# Recognition of a Nocardioides peptidase M41 domain by a minibinder

The surface covered by the binder lay on a peptidase M41 domain-containing protein from Nocardioides. It ran from a strand across an exposed loop to neighbouring helices, where nonpolar side chains sat among charged ones. All structures and binding outcomes described here came from computer prediction, not from measurement.

Target sequence: MTSEGSIEKGRFVGERGPVPISPATAHHEAGHAMACEHFGLGWVIHAPNDEENFMGQTQPVRLGPPLEGFTLEDAVVIAMSGWAAECHHLGNWEDPYVREGAEHDFIELDALDEERRDPVTERAKALVDVEWKRVKEIADDMLRRFG

Starting binder, 65 residues: MERDEDGGRRRVRVQAVLPDDVTGREYVKEAEIEIDEDMDEEEAEQKAGYAALQLLLEILAELSQ

Backbone model:
């Protein structure tokens, strides 16, 4: 066994649809996927689904042994990392249209007491910033496949 | 432990535990899944892991109400 042992961290599933995904959507899903990797999870990004009018979807997957040390706040960081990556891509943390479009991510903050929400949001922003190279790699791969 | 008498499927209990180390609470959900006996061991582990993560997402959704 080597450090180069290849456990596939993530994969794309589905066929290119009639509507190509946007770069903003690709970075949004890549943010979720990167955060999964950060916490030792795998991921699956599904093709756009016209019936449900969504442009893509990231689903976490367990790669190996049971998750240890994974907490409620960590789960919320994964949720917020999609929004954070999209903002980072567009260069604006305060974009009201990105926030409106990420309403489902922001709903997950409600799992936390109010005083914990801003700090966890900042965790997601910091994680995306530190791991931007990985976010970009995943987003570029998604655009090649579905863009 | 019980098995499907058709030979080759069994039910496995899967549990997700999502701790909140700030409050000291733990949130738990359980479900049963079916594993074919001829299923690759790695594939069976991946199926169980997927189910456990879905339970974690259900916990998060319930807390977000």
């Amino acid at each position: 066994m080597t450090s180069e042992g290849s456990i596939e961290k993530g994969r794309f599933v589905g066929e290119r649809g009639p509507v190509p995904i946007s770069p903003a959507t690709a970075h949004h899903e890549a943010g979720h996927a990167m955060a999964c990797e950060h916490f030792g999870l795998g991921w699956v990004i599904h093709a756009p689904n016209d019936e449900e009018n969504f442009m893509g979807q990231t689903q976490p997957v367990r790669l190996g042994p049971p998750l240890e040390g994974f907490t409620l706040e960590d789960a919320v960081v994964i949720a917020m990392s999609g929004w954070a990556a999209e903002c980072h891509h567009l260069g604006n943390w305060e974009d009201p249209y990105v926030r409106e479009g990420a309403e489902h991510d922001f709903i997950e903050l409600d799992a936390l007491d109010e005083e914990r929400r801003d700090p966890v949001t900042e965790r997601a922003k910091a994680l995306v910033d530190v791991e931007w190279k990985r976010v970009k790699e995943i987003a570029d791969d998604m655009l090649r496949r579905f863009g | 432990m019980e098995r499907d008498e058709d030979g080759g499927r069994r039910r496995v209990r899967v549990q997700a535990v999502l701790p909140d180390d700030v409050t000291g609470r733990e949130y738990v959900k359980e479900a049963e899944i079916e594993i074919d006996e001829d299923m690759d061991e790695e594939e069976a582990e991946q199926k169980a892991g997927y189910a456990a993560l879905q339970l974690l997402l259900e916990i998060l959704a319930e807390l977000s109400q």

At the outset, binder strand residues L18, P19 and D20 lay along the target's F70–L72 segment. P19 formed a backbone hydrogen bond with target L72, and D20 a salt bridge with target R116. The binder's helix contributed L53, L60, L63 and S64. Each mutant was made from, and compared with, the best design so far, called the parent sequence.

## S64H

Binder S64 rested against target I107 and hydrogen-bonded to E108. With histidine there, the mutant was a much poorer predicted binder. It could not be placed reliably on the target, perhaps because the ring needed more room than this helix end offered.

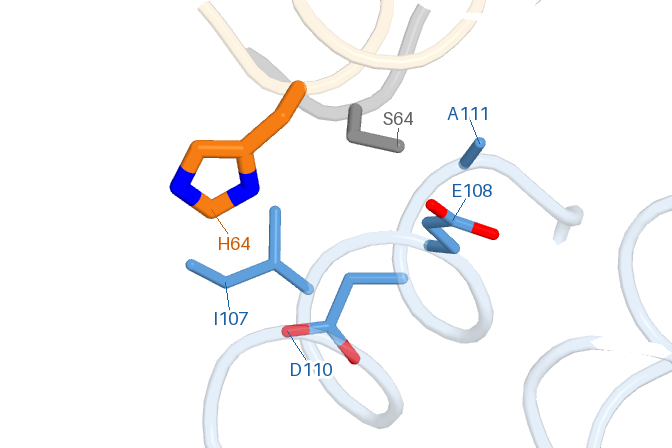
S64H near target I107, E108, D110 and A111, with the old side chain gray, the new one orange and target residues blue. These views use one predicted model apiece and draw its polar contacts as dashes; the text goes by what most predictions agree on, which may be fewer bonds.

## D20I/L53M/A61K

In the binder, D20 touched target L72 and paired with R116, L53 lay against target P60 and V61, and A61 had no lasting contact. The three mutations gave a far poorer predicted binder, with an uncertain binding mode. Isoleucine could not preserve the salt bridge, but the other mutations may also have contributed.

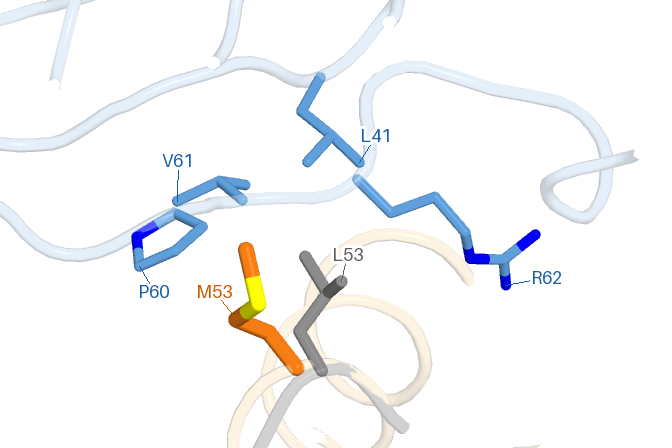
L53M overlaid on the parent's pose, near target L41, P60, V61 and R62.

## R9M/V22A/L63A

Binder R9 made no regular contact, V22 leaned on target R116, and L63 sat against target L72 and A111. This mutant was a poorer predicted binder and had no dependable pose. The alanines plausibly removed useful nonpolar surface, although their effects were not separated.

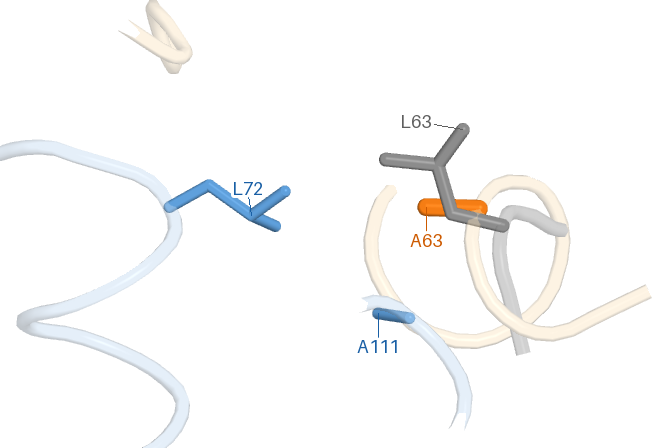
L63A beside target L72 and A111.

## S64A

Alanine removed the hydroxyl of binder S64, the residue touching target I107 and bonded to E108. The mutant was a comparable predicted binder, and the parent sequence was kept. A64 touched target I107 and D110, while binder L18 reached target A75 and D21 reached T71. Given the histidine result, small size seemed to matter more than the hydrogen bond.

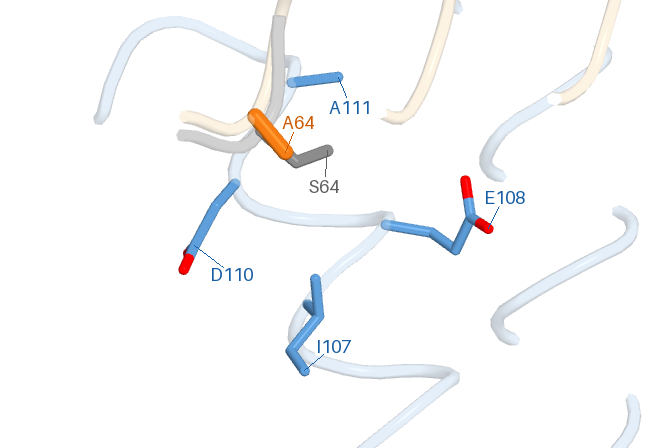
S64A among target I107, E108, D110 and A111.

## Y50A

Y50, on the binder's helix, had no persistent contact with the target. Trimming it to alanine produced a better predicted binder, which became the parent sequence. A50 made no stable contact either, and binder P19 lost its contact with target F70, so the contacts did not explain the gain. Removing the ring may have let the helix settle more easily.

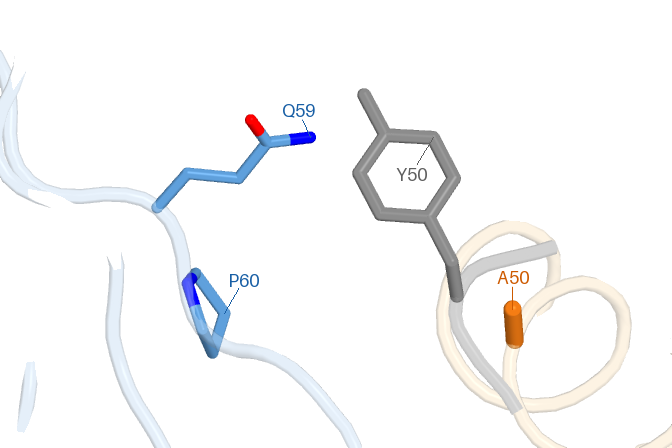
Y50A near target Q59 and P60.

## L18I/E45K

Binder L18 lay across target F70, T71 and L72, whereas E45 had no consistent partner. A much poorer predicted binder resulted, and its position on the target was unresolved. Branching closer to the backbone may have spoiled the fit at 18, but the charge reversal at 45 could equally have been responsible.

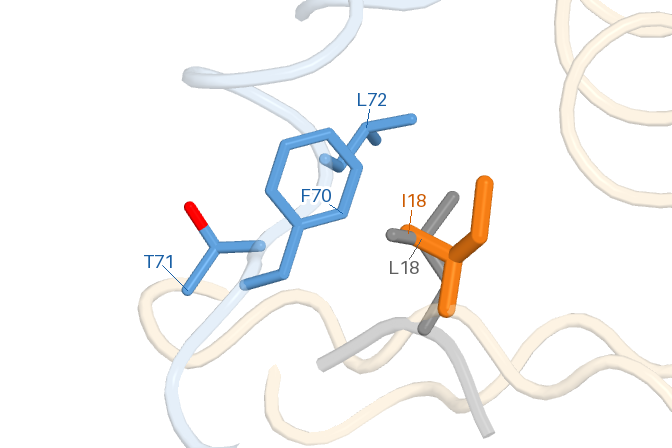
L18I beside target F70, T71 and L72.

## L63I

This mutation exchanged binder L63, which touched target L72 and A111, for its isomer. The mutant was a far poorer predicted binder. I63 kept A111 but no longer reached L72; binder L57 also lost target P60, although P19 regained F70. The site apparently depended on leucine's shape as well as its hydrophobicity.

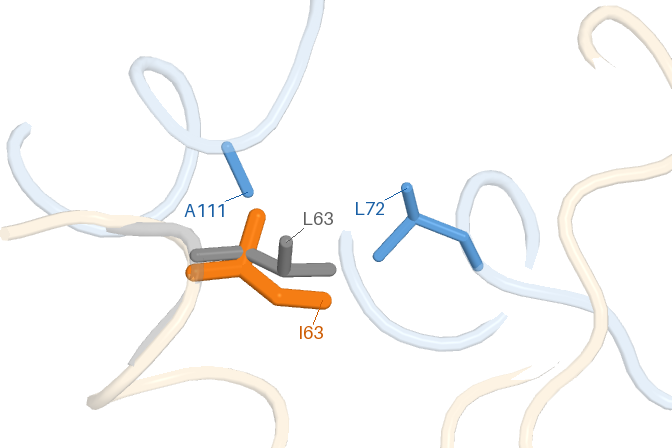
L63I with target L72 and A111.

## D4S/E42D/Q46I

Binder D4 and E42 had no settled contacts, and Q46 only grazed target R62. Together the mutations made a poorer predicted binder. None of the new side chains engaged the target consistently, leaving the decline without a clear structural explanation.

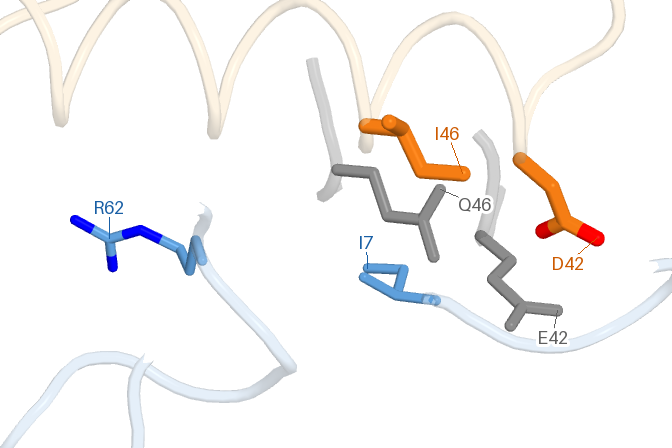
Q46I and E42D near target I7 and R62.

## L63A

Binder L63, adjoining target L72 and A111, was now shortened to alanine on its own. The outcome was a much poorer predicted binder, for which no trustworthy complex emerged. Along with L63I, this suggested that the side chain had to be long enough, and suitably branched, to span both target residues.

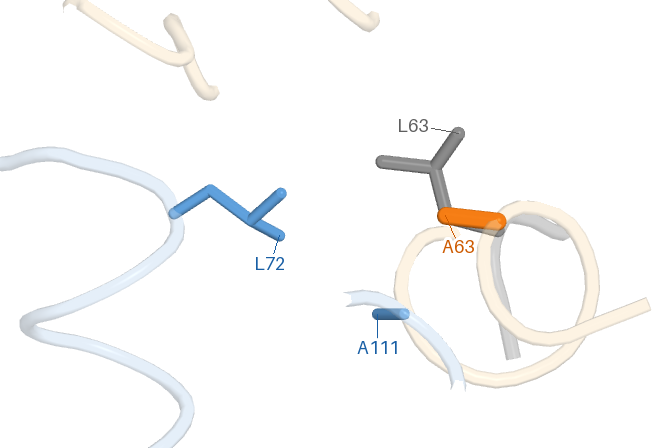
L63A opposite target L72 and A111.

## Q46I/L53Q

Binder Q46 brushed target R62, and L53 rested on target L41, P60 and V61. The double mutant was a better predicted binder and replaced the parent sequence. I46 lay against target R11 and V61, while Q53 kept the leucine's partners and added R62. Binder Q15 and G49 gained hydrogen bonds involving the backbone with target R62; P19 recovered F70, and L57 lost P60.

The helix seemed to sit more snugly along the target strand. Q46I had also appeared in a poorer mutant, however, and neither mutation was tested alone.

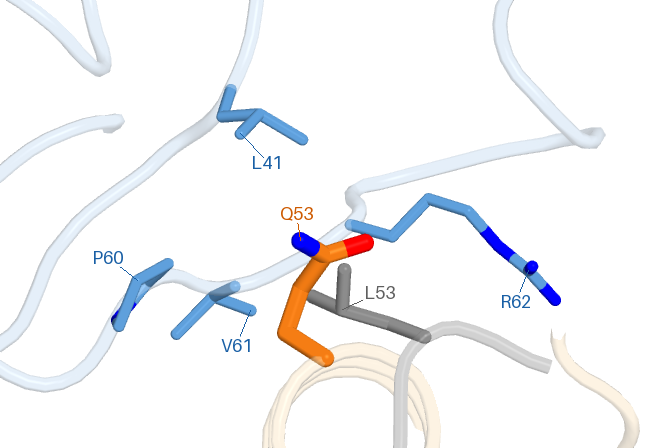
L53Q among target L41, P60, V61 and R62.

## I46H/A50T/Q53G

In the new parent sequence, I46 touched target R11 and V61, A50 touched Q59, and Q53 touched L41 and P60–R62. This mutant, too, was a better predicted binder and was carried forward. H46 kept the isoleucine's partners and added a hydrogen bond to R11. T50 skimmed target V44 and Q59–V61, and G53 only just met P60.

Binder Q54 now hydrogen-bonded to target Q59, L57 regained P60 and L18 reached A75, although L60 and S64 lost target A111. Removing the side chain at 53 may have let its neighbours approach, but the gain belonged to the combination.

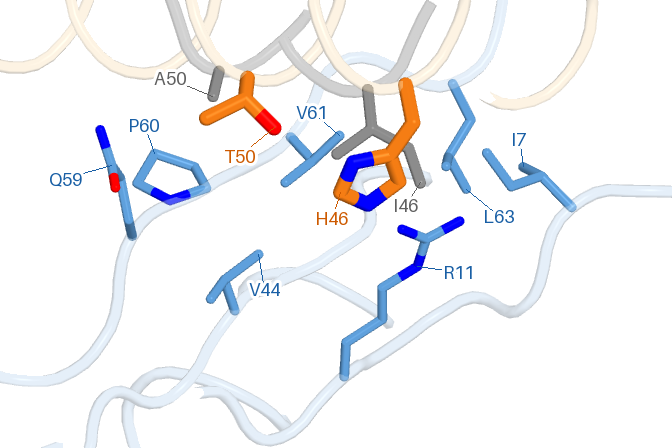
I46H and A50T near target R11, V44, Q59, P60 and V61.

## L60V

Binder L60 lay against target A75 and E108. With valine instead, the design was neither a better nor a poorer predicted binder, and leucine was retained. V60 touched only E108, suggesting that contact with A75 from this position was dispensable.

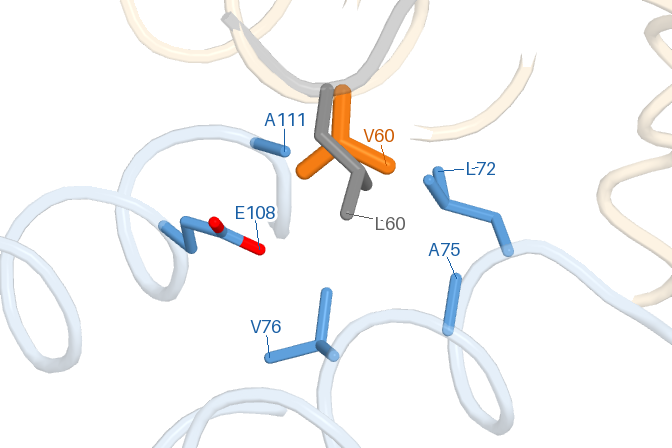
L60V near target L72, A75, V76, E108 and A111.

## D21R/T50D/L60P

Binder D21 lightly touched target T71, T50 skimmed V44 and Q59–V61, and L60 met A75 and E108. The mutant proved a far poorer predicted binder. R21 settled against target T71 and D50 formed a salt bridge with R11, but binder P60 had no lasting contact. Binder L18 lost target A75, and H46 stopped packing against R11. Proline, lacking a backbone NH, may have distorted the helix enough to outweigh the new ion pair.

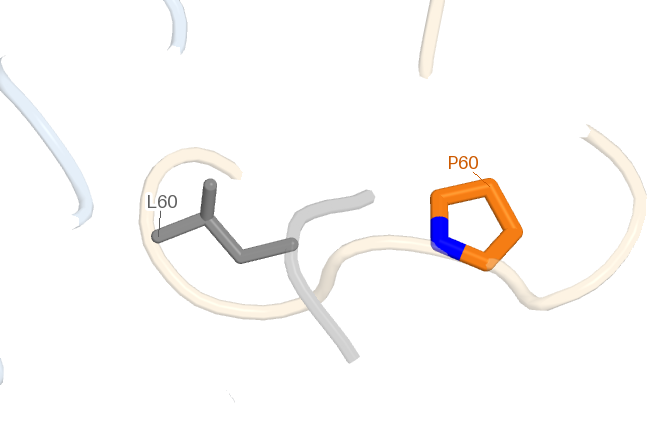
L60P with the old binder overlaid on the new pose and no target residue close enough to be drawn.

## G53M/L60I

Binder G53 scarcely reached target P60, while L60 contacted A75 and E108. These mutations yielded a much poorer predicted binder. I60 kept the leucine's partners, and M53 lay against target L41 and P60–R62. However, the hydrogen bonds from binder Q15 to target R62 and from H46 to R11 disappeared, as did L18's contact with A75.

Methionine may have pushed the helix out of position. Leucine and glutamine had fitted here in earlier sequences, so bulk alone was an incomplete explanation, and L60I could not be excluded.

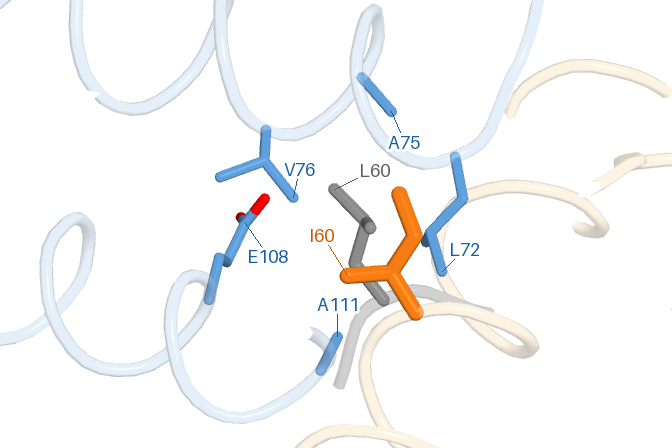
L60I near target L72, A75, V76, E108 and A111.

## D21F/E42P/S64G

Binder D21 grazed target T71, and E42 grazed G5 and S6. S64 touched target I107 and hydrogen-bonded to its backbone. The triple mutant was a far poorer predicted binder with no reliable placement. Proline and glycine could both have weakened the helix, though the new aromatic ring in the loop was another possible cause.

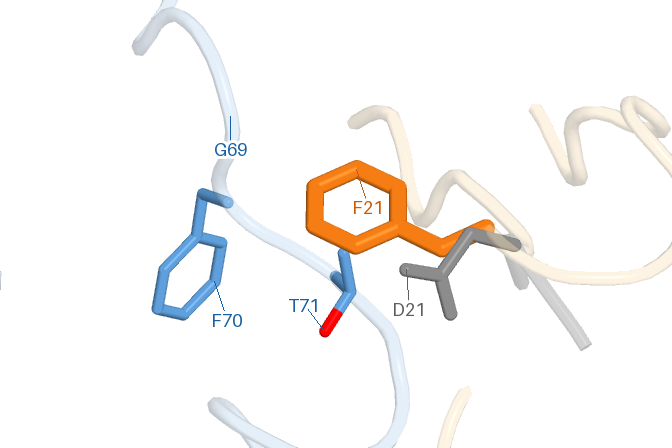
D21F overlaid on the parent's pose, beside target G69, F70 and T71.

## E42D/H46I

Binder E42 made glancing contact with target G5 and S6, while H46 touched R11 and V61 and hydrogen-bonded to R11. An equivalent predicted binder resulted, so the parent sequence stood. Both new residues touched target I7, and I46 still lay against R11. The histidine's hydrogen bond thus appeared replaceable, perhaps by this additional packing.

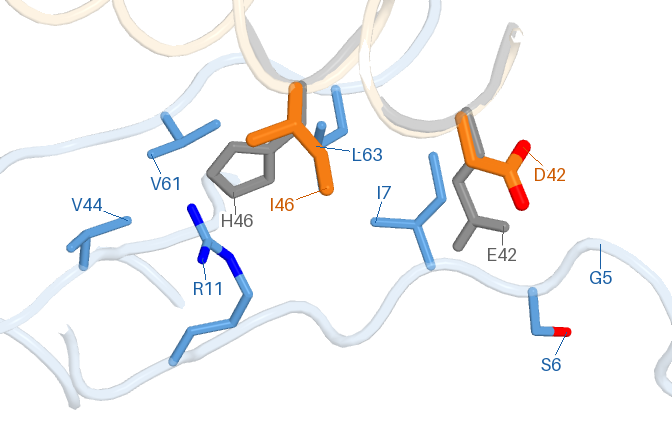
H46I and E42D near target G5, S6, I7, R11 and V61.

## G49F/Q54H

Binder G49 shared a backbone hydrogen bond with target R62, and Q54 bonded to target Q59. This pair of mutations gave a much poorer predicted binder, whose pose remained uncertain. A phenyl ring probably obstructed the close backbone approach that glycine allowed, and histidine may also have failed to reproduce glutamine's bond.

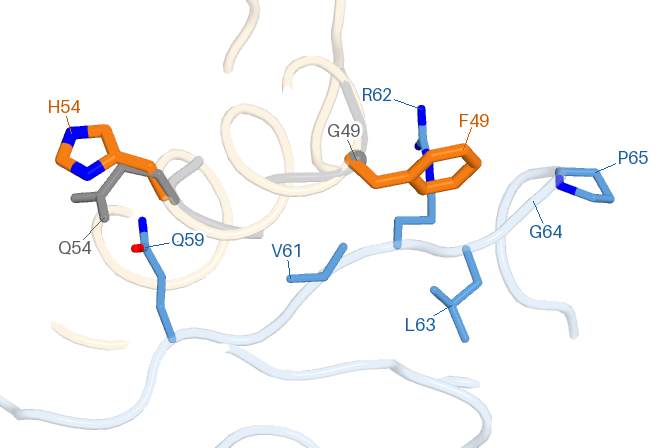
G49F and Q54H overlaid on the parent's pose, near target Q59, V61 and R62.

## The resulting design

The best design was the I46H/A50T/Q53G mutant, which differed from the start by Q46H/Y50T/L53G. It was a far better predicted binder than the starting sequence, and its interface was modelled with confidence.

Final binder: MERDEDGGRRRVRVQAVLPDDVTGREYVKEAEIEIDEDMDEEEAEHKAGTAAGQLLLEILAELSQ

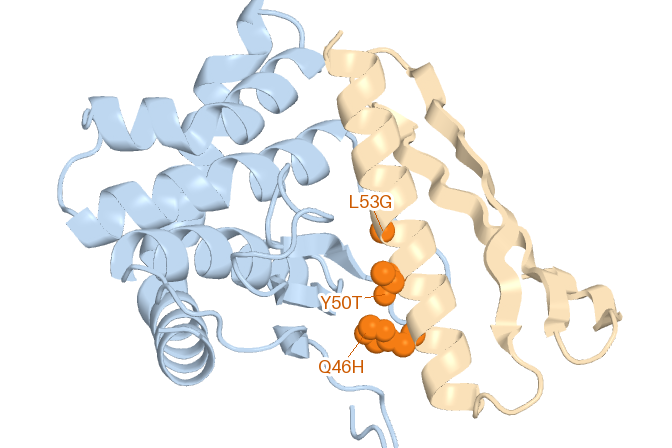
The final complex, with the target pale blue, the binder pale orange and side chains that differ from the start as orange spheres.

## What the target favored in a binder

The predictions favored a strand and a helix working together. Binder L18 and P19 covered the target's F70–L72 segment, with a backbone bond to L72, while acidic D20 paired with target R116. The clearest side-chain requirement was leucine at binder position 63, spanning target L72 and A111. Position 60 accepted leucine or valine, and position 64 a small serine or alanine.

Along target Q59–R62, the predictions favored close approach: glycine at binder positions 49 and 53, alanine or threonine at 50, and Q54 and Q15 as hydrogen-bonding partners. Histidine or isoleucine at 46 could lie against target R11. Many of these preferences rested on combined mutations.

The single changes to avoid were isoleucine or alanine at binder position 63 and histidine at 64, and tyrosine at 50 fared worse than alanine. Proline in the helix, phenylalanine at 49, methionine at 53 and loss of D20 occurred only in much poorer predicted binders, though always alongside other mutations.